A phenylalanine on a β-strand, with aromatic and aliphatic binder side chains gathered around its ring, is the landmark of this site. It belongs to the target, putative ferrous iron transport protein A from Bdellovibrio, and the binder is a nanobody. All structures and binding outcomes here are computed, and none has been measured.

Target sequence: MNLHDMTIKSGQSVEITGFAGEDVLRERLHEMGLRVGSIITILGKAPFGGPLLIRFNTSFLALRKEEASCALVMLK

Starting nanobody: QLQLVESGGGLVQAGGSLRLSCTASGSTYIMGWFRQGPGKEREFVAYIDVDTGSTYYADSVKGRFTISRDNAKNTLYLQMNSLKSEDTAVYYCAAIPSRGYGISVWGKGTRVTVSS

Predicted structure:
Amino acid sequence: MNLHDMTIKSGQSVEITGFAGEDVLRERLHEMGLRVGSIITILGKAPFGGPLLIRFNTSFLALRKEEASCALVMLK
Amino acid sequence: QLQLVESGGGLVQAGGSLRLSCTASGSTYIMGWFRQGPGKEREFVAYIDVDTGSTYYADSVKGRFTISRDNAKNTLYLQMNSLKSEDTAVYYCAAIPSRGYGISVWGKGTRVTVSS
Repeated sequence: MNLHDMTIKSGQSVEITGFAGEDVLRERLHEMGLRVGSIITILGKAPFGGPLLIRFNTSFLALRKEEASCALVMLK
Repeated sequence: QLQLVESGGGLVQAGGSLRLSCTASGSTYIMGWFRQGPGKEREFVAYIDVDTGSTYYADSVKGRFTISRDNAKNTLYLQMNSLKSEDTAVYYCAAIPSRGYGISVWGKGTRVTVSS
């Protein structure tokens, strides 16, 4: 599943297992510090295609739908 | 440069209420509250999407805390009701500027102490 999957709920943690999609978007995720093995916590998802707010290490990031779709994850 | 100024912290008895304020000096995309209790990592409390008004809360504060924003004053509020000793922390206002991905602006924090 990817990070935009509707079955992932606020408060859940996921592990990044890979990246897919456009090279430009994958590069943005890597620039934010996200890597395979990163553990992230979902803080909230704004409705109507708004951003996904996540916690990663000491950082708090907002991912747009297109960016979140490029992160492959598994529930923890 | 975007700046955030918090106020409203203080000492309050358990079961009491307190309202925090945070004024932003510029445009924001997402604003939120985080807190750091004694010996703990900084944790998420609540955020608001500035454009839509949509709000999200950590489970530990749902039903007790309300985040809101006054657009005219560019001010973020956190109404804290039914306070518990576990709510004791330094509360930080945080923002993502209108053109950013990550929280890049933090206030200095305001201390909330809940006594029993």

Numbering runs sequentially along each chain, not by an antibody scheme. The landmark is target F60, met by binder F34, I103 and W106. Binder I103 and Y101, in the third binding loop (CDR3), pair their backbones with target F60 and A62. The other loops, CDR1 and CDR2, join the framework in covering the target's stretch from L43 to L53. Each variant is made from, and compared with, the best design so far, called the template.

## Variant 1: Y101W

Binder Y101 rests against M32 in a target helix and shares a backbone hydrogen bond with A62. Y101W has no predicted effect on binding, so tyrosine stays. The tryptophan spreads over target R28, E31 and M32 but lacks the bond to A62, and these differences may cancel.

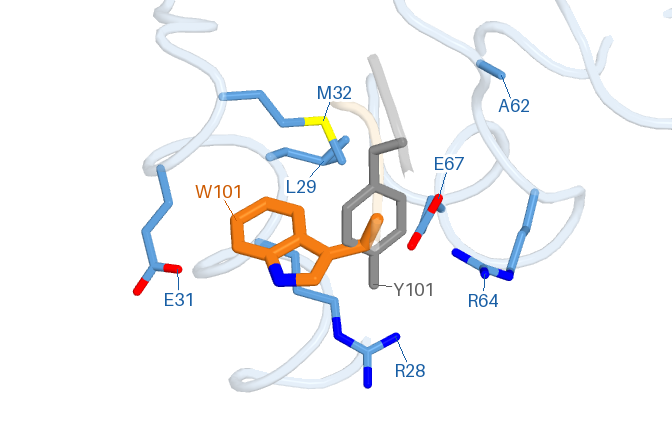
Y101W, with the old side chain gray, the new one orange, and target residues including R28, E31, M32 and A62 blue. Throughout, dashed lines are the polar contacts of just the one model drawn; a bond that most other predictions lack is treated as absent in the text.

## Variant 2: I96S

In CDR3, binder I96 lies against target A62. Binding-wise, the I96S variant is predicted to be impaired, and it is dropped. No reliable pose emerges, but a small, polar serine probably covers the alanine's methyl group poorly.

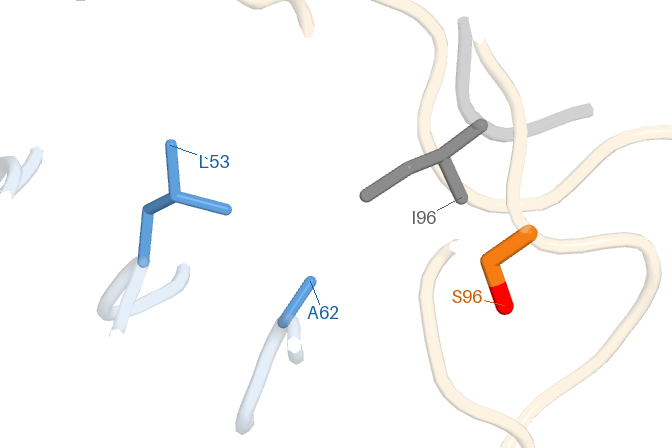
I96S with target L53 and A62.

## Variant 3: Y47R

Binder Y47, at the start of CDR2, contacts target G44 and L53 and hydrogen-bonds to the backbone of G44 and K45. Computationally, the binder carrying Y47R binds less well than the template and is discarded. Its placement is uncertain. A flexible, charged arginine seems a poor substitute for a flat ring lying on glycine and leucine.

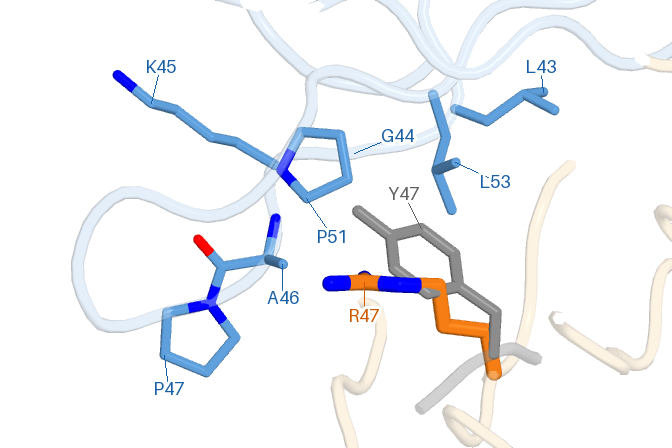
Y47R with target G44, K45, P51 and L53.

## Variant 4: Y47K

Lysine now replaces the same tyrosine over target G44 and L53. Set against the template, Y47K is a weaker predicted binder, and tyrosine remains. Again the pose is unresolved. Losing the ring, burying a charge, or both could explain these two results.

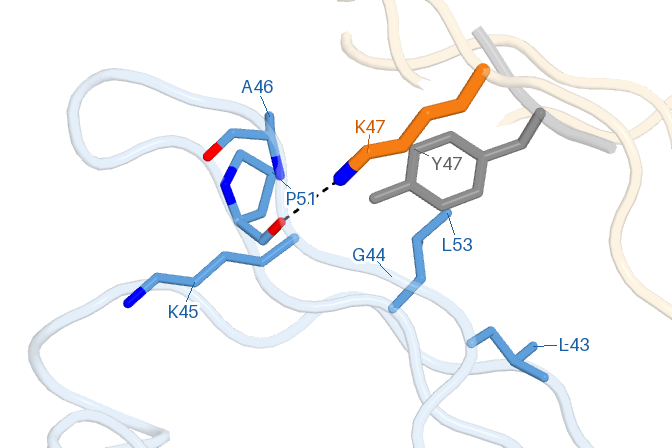
Y47K with target G44, K45, A46 and L53.

## Variant 5: Y101M

This change puts methionine in place of the CDR3 tyrosine touching target M32 and A62. Predicted affinity declines from the template, which is retained. There is no dependable pose to inspect, but since tryptophan is tolerated, the position may need a broad aromatic face more than hydrophobicity alone.

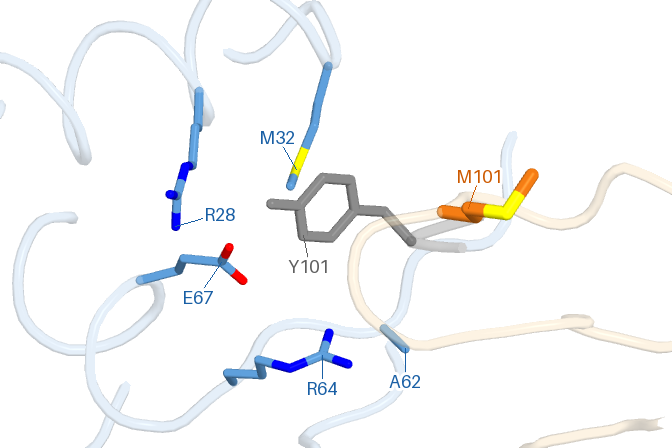
Y101M laid onto the earlier design's pose, with target R28, M32 and A62.

## Variant 6: S54R

Binder S54, in CDR2, sits against P47 in a target loop. For target binding, S54R is computed to be neutral and is not adopted. The arginine only grazes P47, and binder Y29 loses contact with target P51. The long side chain may simply extend into solvent.

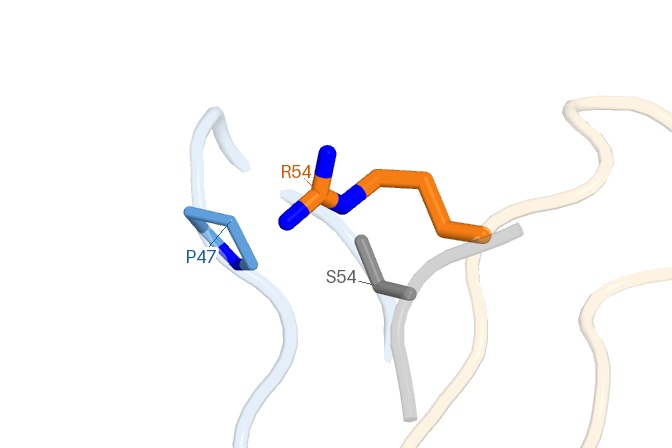
S54R with target P47.

## Variant 7: P97L

Binder P97, in CDR3, makes no persistent contact with the target. In modelled binding, the P97L variant is impaired, so proline stays. The variant has no trustworthy pose, and contacts do not explain the loss. Proline restricts its backbone and may hold the loop in a useful shape.

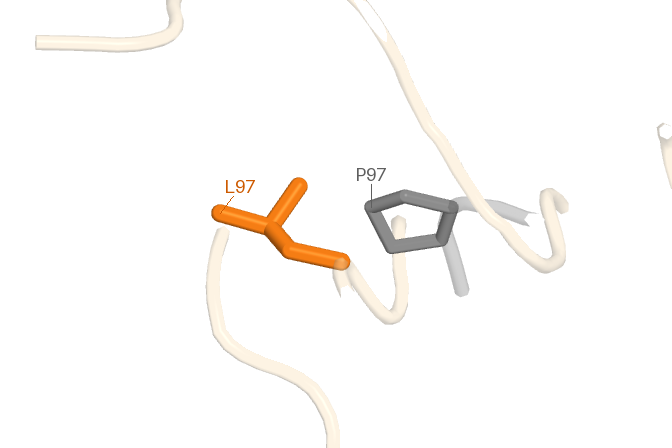
P97L, with no target residue near enough to draw.

## Variant 8: I30R

In CDR1, binder I30 leans on target P51. The binder carrying I30R compares unfavorably with the template in computed binding and is set aside. It cannot be placed with confidence, but proline's nonpolar ring plausibly suits a compact hydrocarbon neighbor better than a long, charged one.

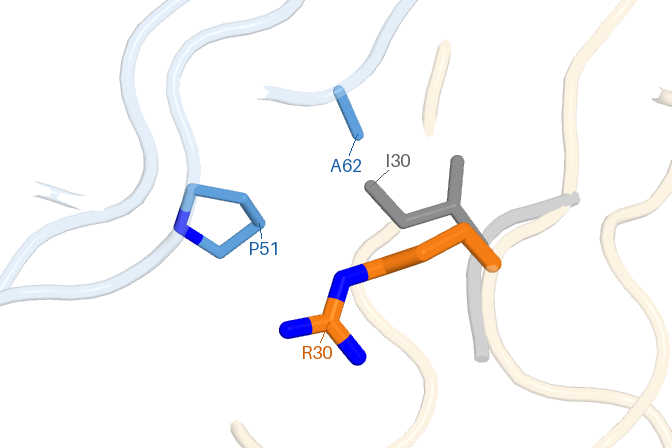
I30R laid onto the earlier design's pose, with target P51 and A62.

## Variant 9: Y47F

This change removes the hydroxyl from binder Y47, which bonds to the target backbone at G44 and K45. The Y47F variant is predicted to be a stronger binder and becomes the template. Phenylalanine loses those bonds, keeps contact with target G44 and L53, and adds A46. Binder D49 now meets target P51, while binder Y29 and S54 slip from P51 and P47, respectively. The ring appears to matter more than the original hydrogen bonds.

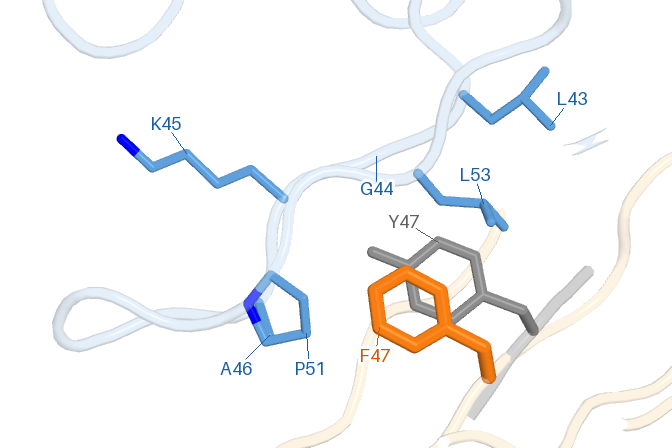
Y47F with target G44, K45, A46 and L53.

## Variant 10: Y56V

Binder Y56, at the far end of CDR2, covers target G44 and K45. Expected affinity improves with Y56V, and the change is carried forward. Valine keeps both contacts and also reaches A46. A short, branched side chain may fit more closely against this strand than a bulky ring does.

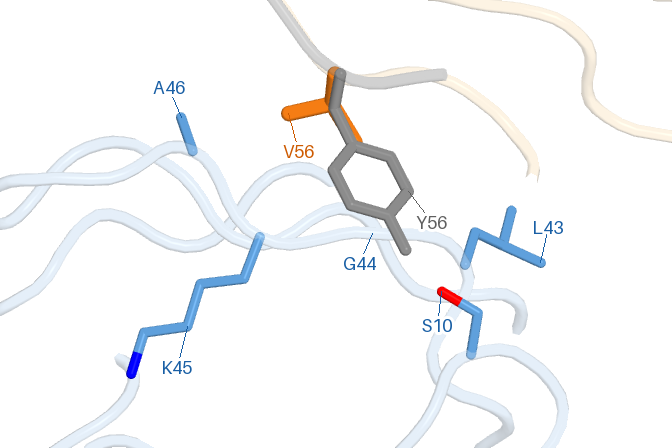
Y56V with target G44, K45 and A46.

## Variant 11: Y29W

In the current template, Y29 of CDR1 touches target R64. The predicted effect of Y29W on binding is favorable, and it joins the template. Tryptophan spans target P51, A62 and R64. Binder Y101 also gains contact with target L61 and a hydrogen bond to the backbone of E31. The benefit could come from the larger ring, the adjustment in CDR3, or both.

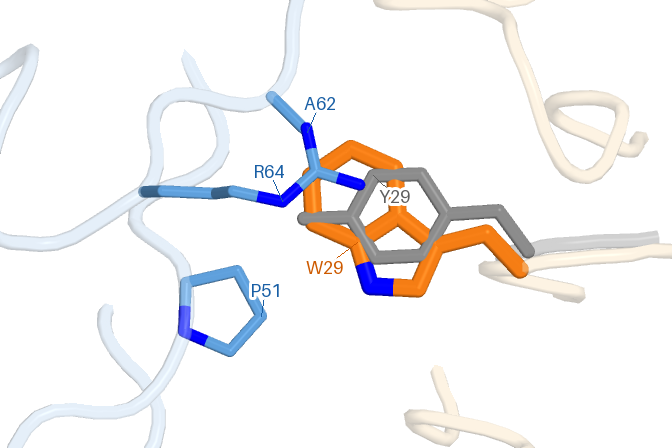
Y29W with target P51, A62 and R64.

## Variant 12: I30L/F47Y/S54G

Before these changes, binder I30 contacts target P51, binder F47 lies on A46 and L53, and binder S54 brushes A46 and P47. In predicted binding, the I30L/F47Y/S54G variant is improved, and all three changes are kept.

L30 stays on target P51, and G54 skims target P47 and F48. The restored Y47 lies over target G44, A46 and L53 and hydrogen-bonds to the backbone of G44, A46 and P51, a different pattern from the starting one. Its hydroxyl may be better placed in these surroundings, but no single change can be given the credit.

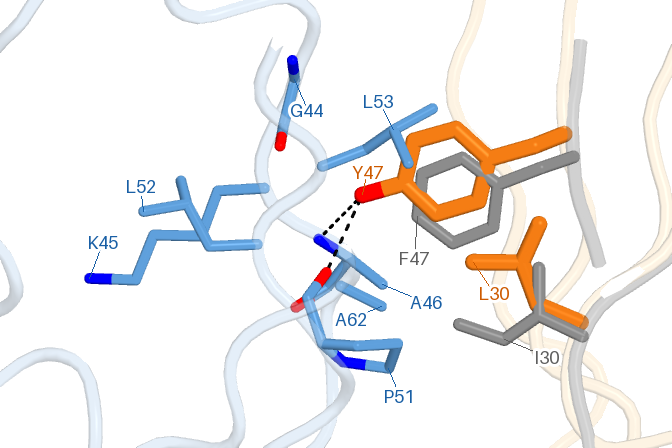
F47Y and I30L with target G44, A46, P51 and L53.

## Variant 13: V56Y

Binder V56, now touching target G44 and A46, reverts to tyrosine. Computationally, this variant binds far less well than the template, so valine stays. Y56 retains only A46, binder Y47 loses its packing and hydrogen bond with target G44, and binder F44 leaves target L43.

CDR3 gains contacts, as Y101 reaches target R28 and makes a new hydrogen bond to E31, and G102 pairs with the backbone of target A62. These evidently do not compensate. As Variant 10 also suggests, the larger residue probably disturbs the fit around G44.

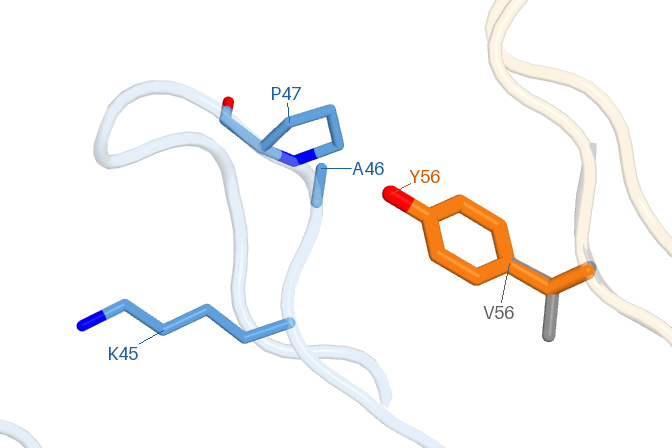
V56Y, with the old binder laid onto the new pose, beside target K45, A46 and P47.

## Variant 14: T52E/G54Q/V56Y

Binder T52 rests on target F48, binder G54 lightly touches P47 and F48, and binder V56 covers G44 and A46. Set against the template, T52E/G54Q/V56Y is a far weaker predicted binder and is rejected.

Q54 settles on target P47, but E52 makes no lasting contact. Y56 again keeps only target A46, and CDR3 gains the same contacts as in Variant 13. Binder Y47 loses its bonds to target G44 and A46 and its packing on A46. Because V56Y alone causes a large drop, it may account for this one, leaving the other changes' effects unknown.

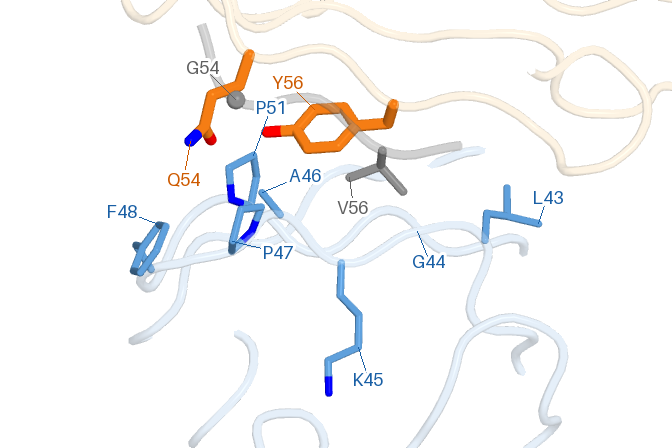
V56Y and G54Q with target G44, A46, P47 and F48.

## Variant 15: G102A

Binder G102 sits between the backbone-pairing residues of CDR3, in glancing contact with target F60 and L61. Modelled affinity improves with G102A, which enters the template. Alanine touches the same residues just as lightly, so contacts do not explain the gain. Being less flexible than glycine, it may steady the loop for strand pairing.

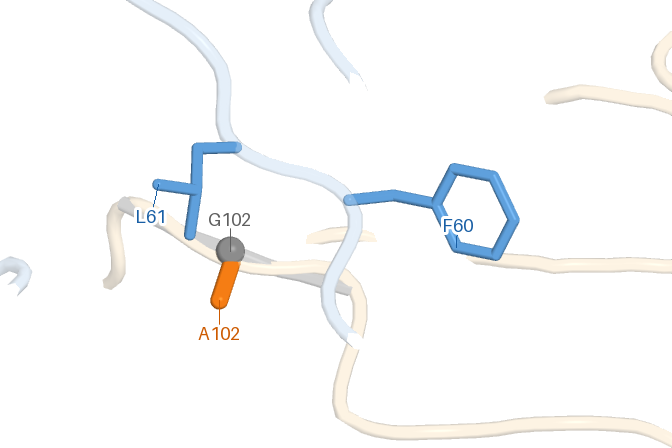
G102A with target F60 and L61.

## Variant 16: W29Y

Binder W29, spanning target P51, A62 and R64, returns to tyrosine. W29Y has no appreciable effect on predicted binding, and the template keeps tryptophan. Tyrosine now reaches all the same residues, although it touched only R64 just before Variant 11. The advantage of the larger ring therefore seems to depend on the surrounding interface.

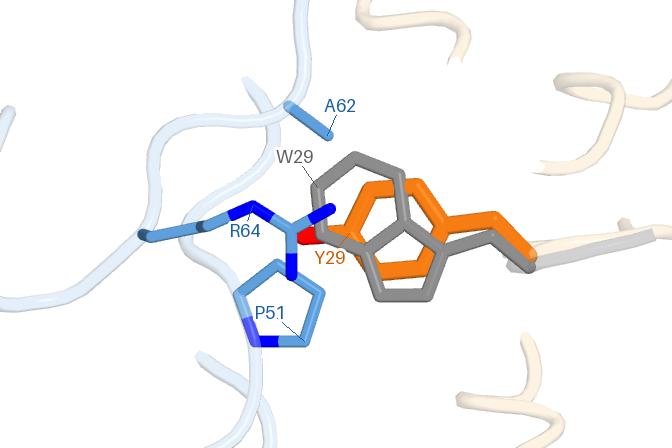
W29Y with target P51, A62 and R64.

## The resulting design

The best design is Variant 15, which carries Y29W/I30L/S54G/Y56V/G102A relative to the start. It is predicted to bind far better than the starting nanobody, with a confidently modelled interface.

Final sequence: QLQLVESGGGLVQAGGSLRLSCTASGSTWLMGWFRQGPGKEREFVAYIDVDTGGTVYADSVKGRFTISRDNAKNTLYLQMNSLKSEDTAVYYCAAIPSRGYAISVWGKGTRVTVSS

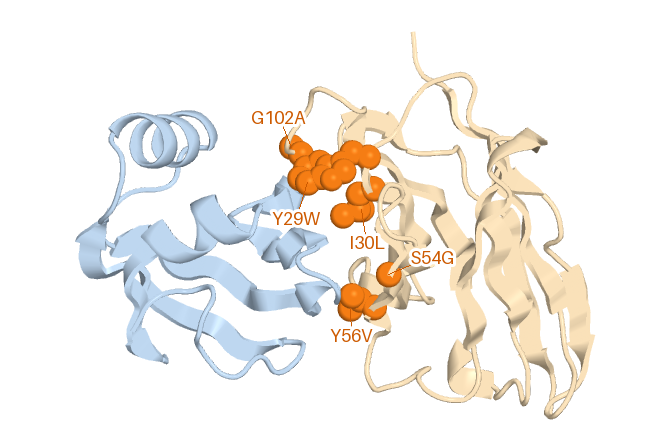
The final complex, with the target pale blue, the binder pale orange, and side chains that differ from the start as orange spheres.

The predictions favor a largely nonpolar binder surface that also bonds to the target's backbone. Binder F34, I103 and W106 surround target F60, and binder F44 covers L43 and L53, though none of these was varied. In CDR3, the preference is for isoleucine at 96 against target A62, an aromatic ring at 101 against target M32, and proline at 97 and alanine at 102, probably for loop shape.

Along target G44 to L53, the models favor an aromatic ring at binder position 47 and a compact valine at 56, with binder D49 and T52 touching P51 and F48. Near target P51, they favor an aliphatic residue at binder position 30 and an aromatic one at 29, where tyrosine and tryptophan ultimately do equally well. They argue against positive charges at 30 or 47, serine at 96, leucine at 97, methionine at 101 and, most strongly, a bulky tyrosine at 56.